A nanobody against a Bacteroidia RNA 2',3'-cyclic phosphodiesterase

The target phosphodiesterase: MKRLFCAVKIKPSGEITDAIYHFRESLTKERINWVSPENLHLTLKFFGDTPVRDLDAIVQALQKAASLASPFSFSIKGCGTFGNPRMPRVLWFGIDQPHGLQSLYHTVNKALEPLGYVPDKKVFVPHLTIGRIRHLEDTRILQELLGEYEESGFGKVMVTRFHLFESILRPQGPEYHILENFSL

The starting binder, a nanobody of 124 residues: QVQLQESGGGLEQAGDSLRLSCAASGLTFSYNFMGWFRQAPGKEREFVAYILISSGSTYYTNSVKGRFTISRDNAKNTVYLQMNSLKPEDTAVYYCARFTPSGGGGGYGTEDYWGQGTQVTVSS

In silico complex, binder last:
Amino acid sequence: MKRLFCAVKIKPSGEITDAIYHFRESLTKERINWVSPENLHLTLKFFGDTPVRDLDAIVQALQKAASLASPFSFSIKGCGTFGNPRMPRVLWFGIDQPHGLQSLYHTVNKALEPLGYVPDKKVFVPHLTIGRIRHLEDTRILQELLGEYEESGFGKVMVTRFHLFESILRPQGPEYHILENFSL
Amino acid sequence: QVQLQESGGGLEQAGDSLRLSCAASGLTFSYNFMGWFRQAPGKEREFVAYILISSGSTYYTNSVKGRFTISRDNAKNTVYLQMNSLKPEDTAVYYCARFTPSGGGGGYGTEDYWGQGTQVTVSS
């Protein structure tokens, strides 16, 4: 069994890195699990625990999805949270011009249907997770940061590939290993 | 308690315009994204549009693209759906929602927040 997901890997720009640092520095008293820079990504499909015997079929389906897609770009803009509006769980940077990511998401999920992977009925909202919130002592600091970065742009990302990852849980956090690359 | 209230539904003729409003209350943090869904008689609820409140980024289902516009007023915690060039097939109960997005292995929470809905009826 391998814990698998497929995603677009994000190489952080100086602008993204500076913004993440500002959030981390301002929120040092809060209990937040920050995403390390090398782990930044946009998930397209989470497979979970997957039998190794299924790997070849998954790779072939993802290669077909890649052949049906073209390179595109999107912008990282704004910020927000997911989870209970009174006690949020996920802190993210937003995605502007999401059409390419939406198209890739649907193409990937359609290619996986013949293998028995049922598409999620929930709506796909592309976002860049930067932290997972365990507890907030003082909600005002995060509220001020969200206001400060509300309309901030963090640069443009060109998507020319996506990846199949294995996730391995370590004491220091998840470790992601690329199993396959898929060029658009 | 988080509450969403839709308003602005009504009876219109094909080709007319209508604007729906969704007011949100009970927030500690602003809603960072909101969506509109609709449910026609005898059909499942379907996605119409979402907006990322902080950036203003929008996404639409194909059947409404170019006719409907989702927008926000953050000072009022209100999201709008401007519906132009209405068609009889737009007849439905329209719901605003703070919904749980797809993707990943969890960690987003599991609760969706829905309004009570507002009826839109379009006659030919």
């Amino acid at each position: 069994m391998k814990r698998l997901f497929c995603a677009v890997k994000i190489k952080p720009s100086g602008e993204i890195t500076d913004a993440i640092y500002h959030f981390r520095e301002s929120l040092t008293k809060e209990r937040i699990n920050w995403v390390s820079p090398e782990n930044l990504h946009l998930t397209l499909k989470f497979f979970g625990d997957t039998p190794v015997r299924d790997l070849d079929a998954i790779v072939q389906a993802l290669q077909k999805a890649a052949s049906l897609a073209s390179p595109f770009s999107f912008s990282i803009k704004g910020c927000g949270t997911f989870g209970n509006p009174r006690m949020p769980r996920v802190l993210w940077f937003g995605i502007d011009q999401p059409h390419g990511l939406q198209s890739l998401y649907h193409t990937v999920n359609k290619a996986l249907e013949p293998l028995g992977y049922v598409p999620d009925k929930k709506v796909f909202v592309p976002h860049l997770t930067i932290g997972r919130i365990r507890h907030l002592e003082d909600t005002r600091i995060l509220q001020e940061l969200l206001g400060e970065y509300e309309e901030s742009g963090f640069g443009k990302v060109m998507v020319t590939r996506f990846h199949l990852f294995e996730s391995i849980l370590r004491p220091q956090g998840p470790e992601y290993h690329i199993l396959e690359n898929f060029s658009l | 308690q988080v509450q969403l209230q839709e308003s602005g539904g009504g009876l219109e003729q094909a080709g007319d315009s209508l604007r729906l409003s969704c007011a949100a209350s009970g927030l500690t943090f602003s809603y960072n994204f909101m969506g509109w869904f609709r449910q026609a008689p005898g059909k499942e609820r379907e996605f119409v549009a979402y907006i990322l409140i902080s950036s203003g980024s929008t996404y639409y289902t194909n059947s409404v693209k170019g006719r409907f516009t989702i927008s926000r007023d953050n000072a009022k915690n209100t999201v709008y759906l401007q519906m132009n060039s209405l068609k009889p097939e737009d007849t439905a109960v329209y719901y605003c929602a703070r919904f749980t997005p797809s993707g990943g292995g969890g960690g987003y929470g599991t609760e969706d927040y829905w309004g009570q809905g507002t009826q839109v009826t379009v006659s030919s």

The site spans strands, loops and flanking helices of the target. It offers nonpolar side chains such as F82, W92, V123 and V125, exposed backbone around T81 and G83, and polar groups such as D96, Q102 and E150. The binder meets it with its three variable loops, CDR1 to CDR3, and part of its framework. Residues are numbered sequentially along each chain, not by an antibody scheme.

Each round tests a swap in the incumbent, the best design so far. All structures and binding effects are computed, and none has been tested by experiment.

1. F33I replaces a CDR1 phenylalanine that rests on target F82. After this swap, the binder is predicted to gain affinity over the starting design, and it becomes the incumbent. I33 keeps the old contact and also reaches target W92 and V125. Nearby, binder Y31 gains hydrogen bonds to the backbone of target T81 and G147, while binder F29 loses some packing. The branched side chain probably fits this hydrophobic patch better than a flat ring.

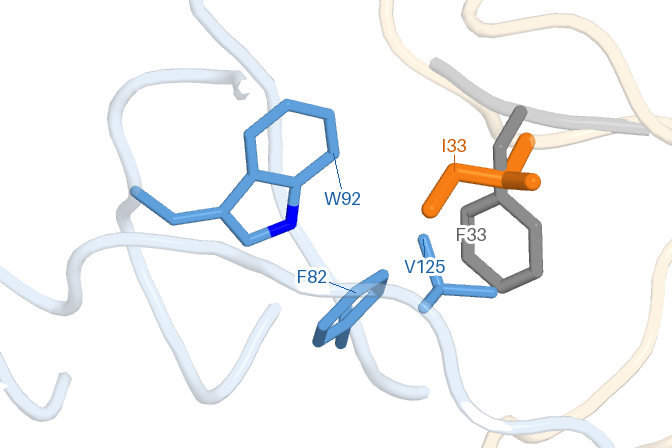
F33I, with the old side chain in gray, the new one in orange, and target F82, W92 and V125 in blue. Here and below, any dashes link polar atoms that lie close in one sampled model; only those that persist from model to model count as bonds in the text.

2. I33D puts a carboxylate where isoleucine touches target F82, W92 and V125. The variant is expected to engage the target far less strongly than the incumbent, so I33 stays. No reliable bound arrangement emerges. A likely cause is the cost of stripping water from a charge among nonpolar groups.

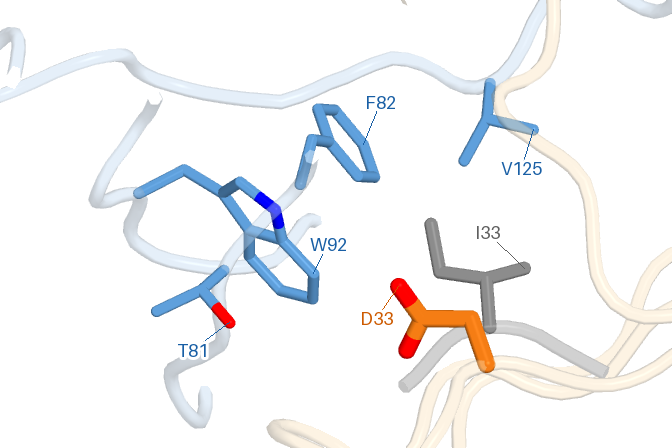
I33D laid onto the earlier design's pose, with target T81, F82, W92 and V125.

3. S54A removes the hydroxyl from a CDR2 serine that hydrogen-bonds to the backbone of target C79 and touches target E150. Computed affinity is about the same as the incumbent's, and serine is kept. Alanine preserves the packing but loses the bond, which may be worth little more than the hydroxyl's alternative bonds to water.

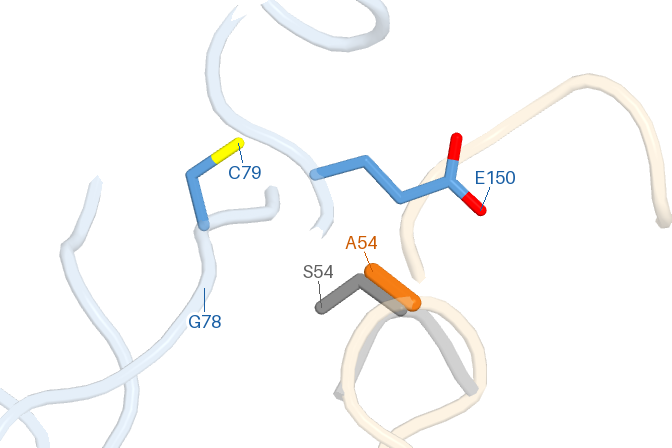
S54A beside target G78, C79 and E150.

4. Y50F removes the hydroxyl from a CDR2 tyrosine that hydrogen-bonds to target Q102 and lies against target V123 and V125. The binder shows a large predicted loss in affinity, and the incumbent stands. The ring still meets both valines, but the bond is gone, as are the contacts of binder L27 with target P85 and binder Y59 with target P98. This hydroxyl appears to matter, perhaps by satisfying a glutamine partly shielded from water.

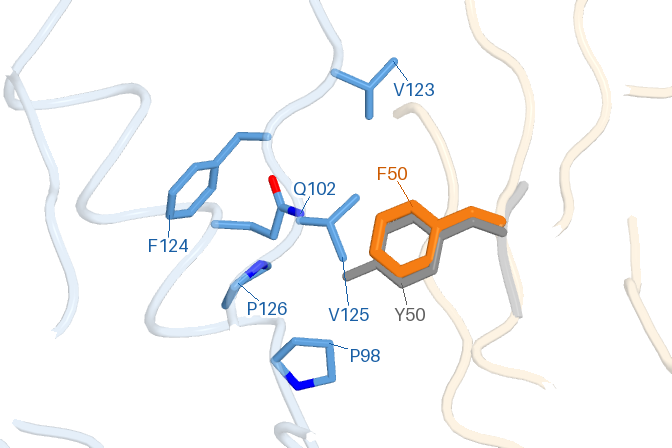
Y50F with target P98, Q102 and V123 through P126.

5. Y50D exchanges the same tyrosine, with its bond to target Q102 and its valine contacts, for a short acid. In the model the variant engages the target far less strongly, and Y50 remains. The binder cannot be placed with confidence. Aspartate presumably lacks the reach for the glutamine and brings charge to a nonpolar surface.

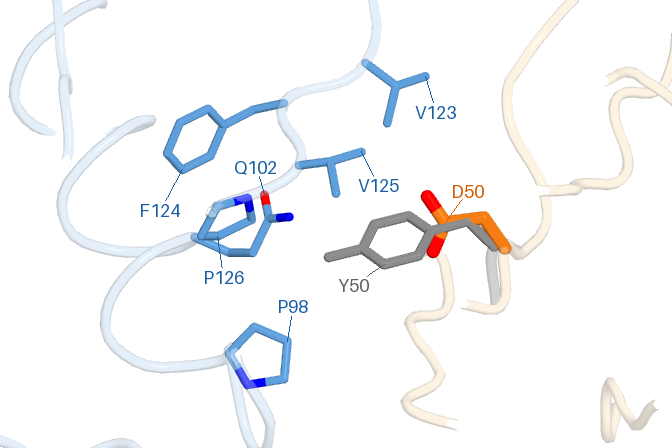
Y50D laid onto the earlier design's pose, with target P98, Q102 and V123 through P126.

6. Y113R changes the CDR3 tyrosine that leans on target P85. Predicted affinity is lower than the incumbent's, so the swap is dropped. Arginine finds no lasting partner, the binder shifts, and its R98 loses a hydrogen bond to target G83. Aromatic rings pack well against proline, and this pairing may help hold the binder in position.

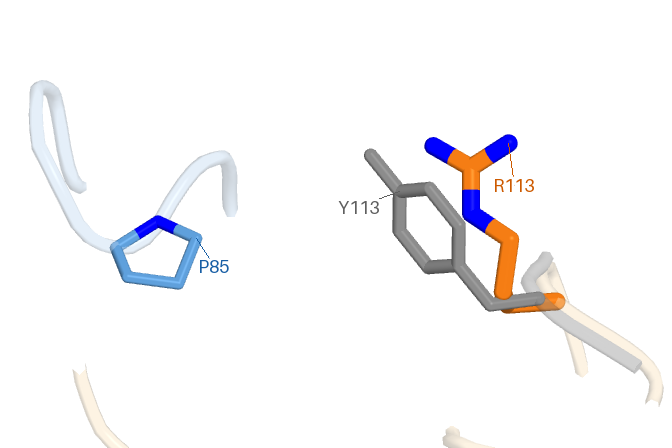
Y113R beside target P85.

7. R98G deletes a CDR3 side chain that hydrogen-bonds to the backbone of target G83 and touches target P85. After the swap, the binder is expected to lose affinity, and arginine stays. Glycine keeps neither contact, and binder Y31 loses its hold on target G147 and E150. A new salt bridge from binder R72 to target E151 evidently does not compensate. The missing bond and a looser backbone could both contribute.

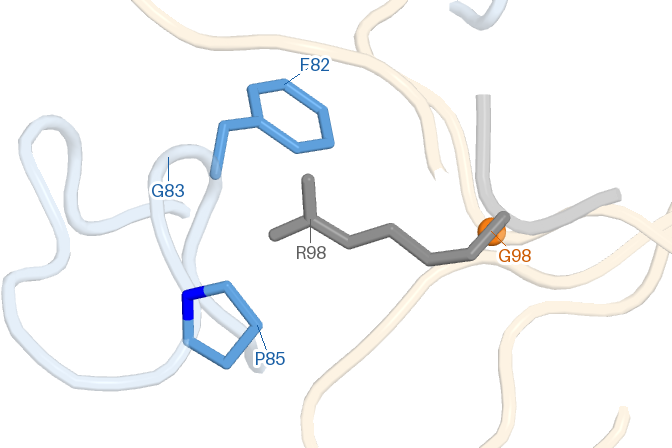
R98G with target F82, G83 and P85.

8. R98K puts a different cation in place of the arginine that meets target G83 and P85. The variant is modeled to bind about as strongly as the incumbent, which is retained. Lysine keeps the backbone bond without the proline contact, and binder Y31 gains a hydrogen bond to target E150. Set beside glycine, this suggests that a long, positive hydrogen-bond donor suffices.

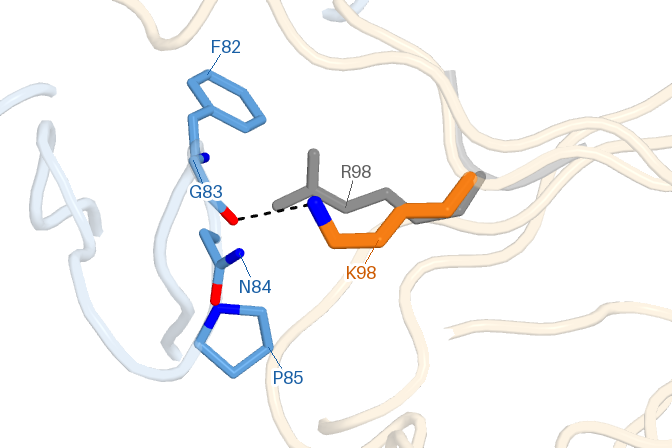
R98K with target F82, G83, N84 and P85.

9. T58Q lengthens a CDR2 residue that only grazes target P98. Computed affinity is essentially unchanged, and threonine stays. Glutamine makes the same glancing contact, so the position probably lies too near the edge to contribute much. Binder E111 loses a hydrogen bond to target N84 at no apparent cost.

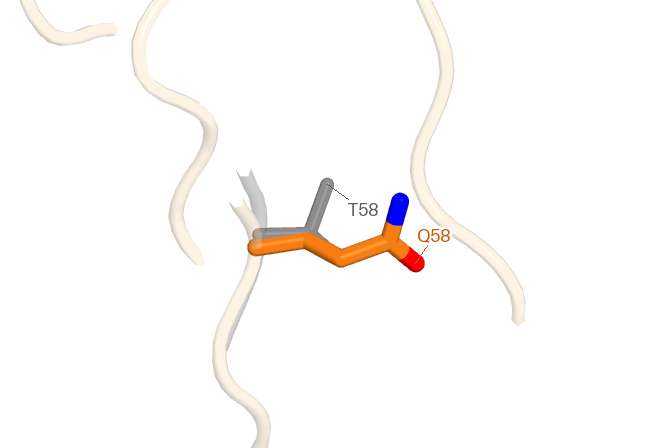
T58Q, with no target residue close enough to draw.

10. G107P replaces a CDR3 glycine that has no persistent contact with the target. The prediction is near parity in affinity with the incumbent, and glycine is kept. Proline likewise finds no partner. It restricts the backbone, but the loop seems to accept that restriction without profiting from it.

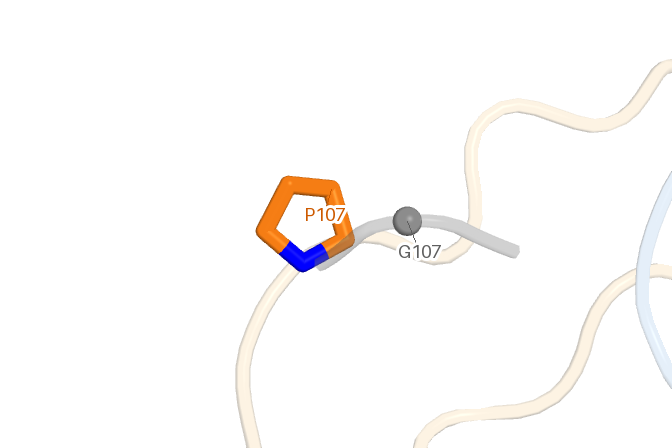
G107P, with the old binder laid onto the new pose and no target residue near enough to draw.

11. Y108N shortens a CDR3 residue that packs against target F82 and V90 and hydrogen-bonds to target H127. The variant is predicted to engage the target more strongly and becomes the incumbent. Asparagine makes no stable target contact, so its own interactions do not explain the gain. Elsewhere, the backbones of binder G104 and G105 gain hydrogen bonds to target R89 and K122 respectively, and binder E111 settles against target G83. Removing the bulky ring may let the loop lie more favorably.

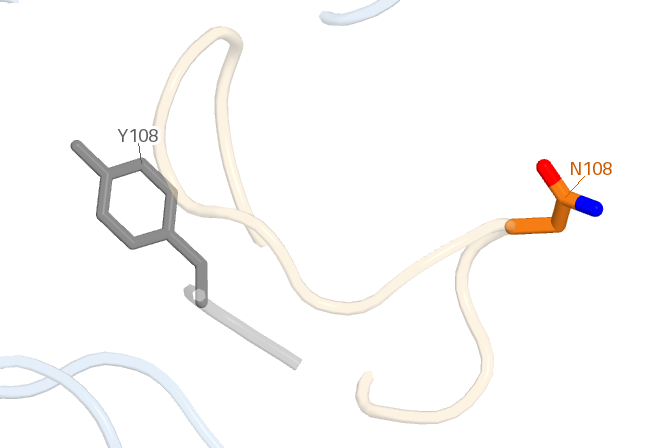
Y108N, with the old binder laid onto the new pose and no target residue near enough to draw.

12. Y59I replaces a CDR2 tyrosine that lies against target P98 and Q102. Modeled affinity is far lower than the incumbent's, and the swap is discarded. Isoleucine still touches both residues, so the local contacts alone do not account for the loss. Binder S57, however, trades its hydrogen bond to target D96 for one to the backbone of target I95. A branched chain may fit this helical surface less well than a ring and disturb its neighbors.

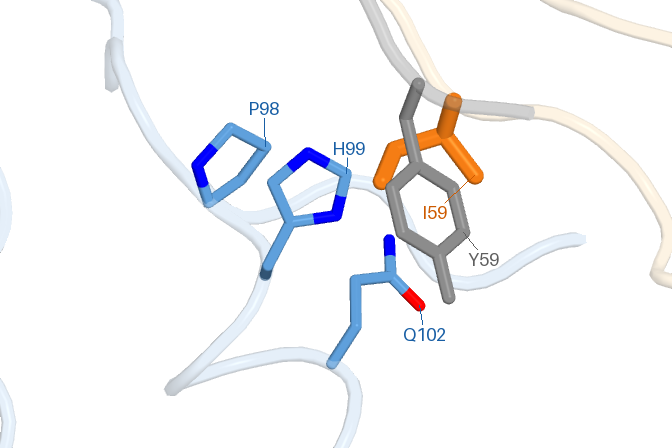
Y59I with target P98, H99 and Q102.

13. Y59H puts a smaller, more polar ring where tyrosine covers target P98 and Q102. The binder shows a predicted loss in affinity, and Y59 stays. Histidine keeps only the glutamine contact, and binder G104 loses its bond to target R89. The loss is milder than with isoleucine, suggesting that flatness helps and that tyrosine's size matters too.

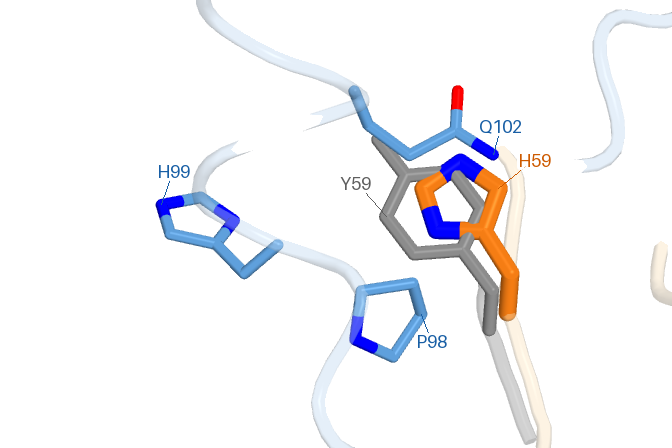
Y59H with target P98, H99 and Q102.

14. S57N enlarges a CDR2 serine that touches and hydrogen-bonds to target D96. The variant is expected to bind far less strongly, leaving the incumbent in place. Asparagine still touches the aspartate but bonds instead to the backbone of target I95. Binder L52 and Y59 lose contact with target G94 and P98 respectively. The larger amide probably crowds a close fit that suits a small hydroxyl.

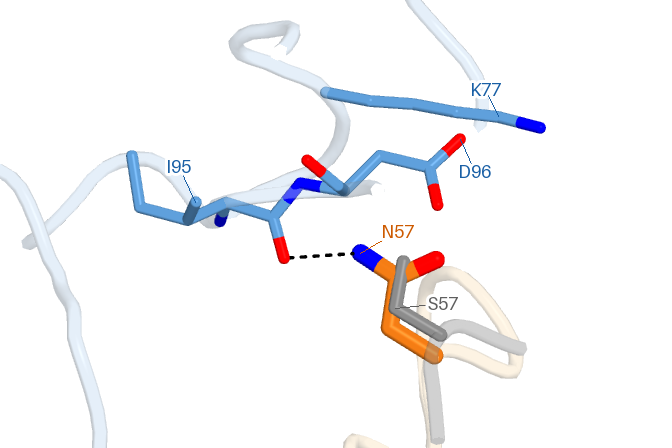
S57N with target K77, I95 and D96.

15. E111I replaces a CDR3 glutamate that rests against target G83 and R89 and forms a salt bridge with the latter. Predicted affinity is far lower, and glutamate is retained. Isoleucine holds no steady contact and the binder shifts, separating its P101 from target V125 and breaking the hydrogen bond from its S102 to target D120. New contacts form elsewhere but do not seem to replace the charge pair as an anchor for the loop.

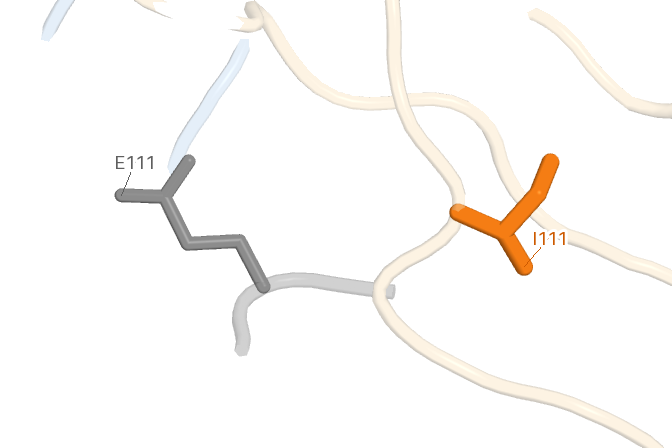
E111I, with the old binder laid onto the new pose and no target residue near enough to draw.

The best design is F33I/Y108N, which is predicted to bind far more strongly than the starting nanobody and has a confidently modeled interface.

Its sequence: QVQLQESGGGLEQAGDSLRLSCAASGLTFSYNIMGWFRQAPGKEREFVAYILISSGSTYYTNSVKGRFTISRDNAKNTVYLQMNSLKPEDTAVYYCARFTPSGGGGGNGTEDYWGQGTQVTVSS

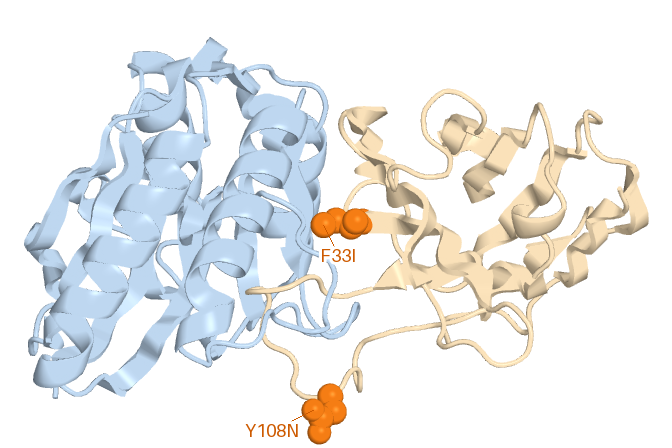
The final complex, with the target in pale blue, the binder in pale orange, and the side chains changed by F33I/Y108N as orange spheres.

Against this target, the predictions favor a branched hydrophobic residue at binder position 33, facing target F82, W92 and V125. In CDR2 they favor tyrosine at 50, with its hydroxyl on target Q102, a small serine at 57 for target D96, and a full tyrosine ring at 59 over target P98 and Q102. In CDR3 they favor arginine or lysine at 98 for the backbone of target G83, glutamate at 111 for target R89, and tyrosine at 113 against target P85. At binder position 108, asparagine is preferred to tyrosine despite the ring's direct contacts.

Binder positions 54, 58 and 107 tolerate the swaps tried, with no predicted gain. The models argue against aspartate at 33 or 50, extra bulk at 57, giving up the tyrosines at 50, 59 or 113, and removing the charged side chains at 98 or 111.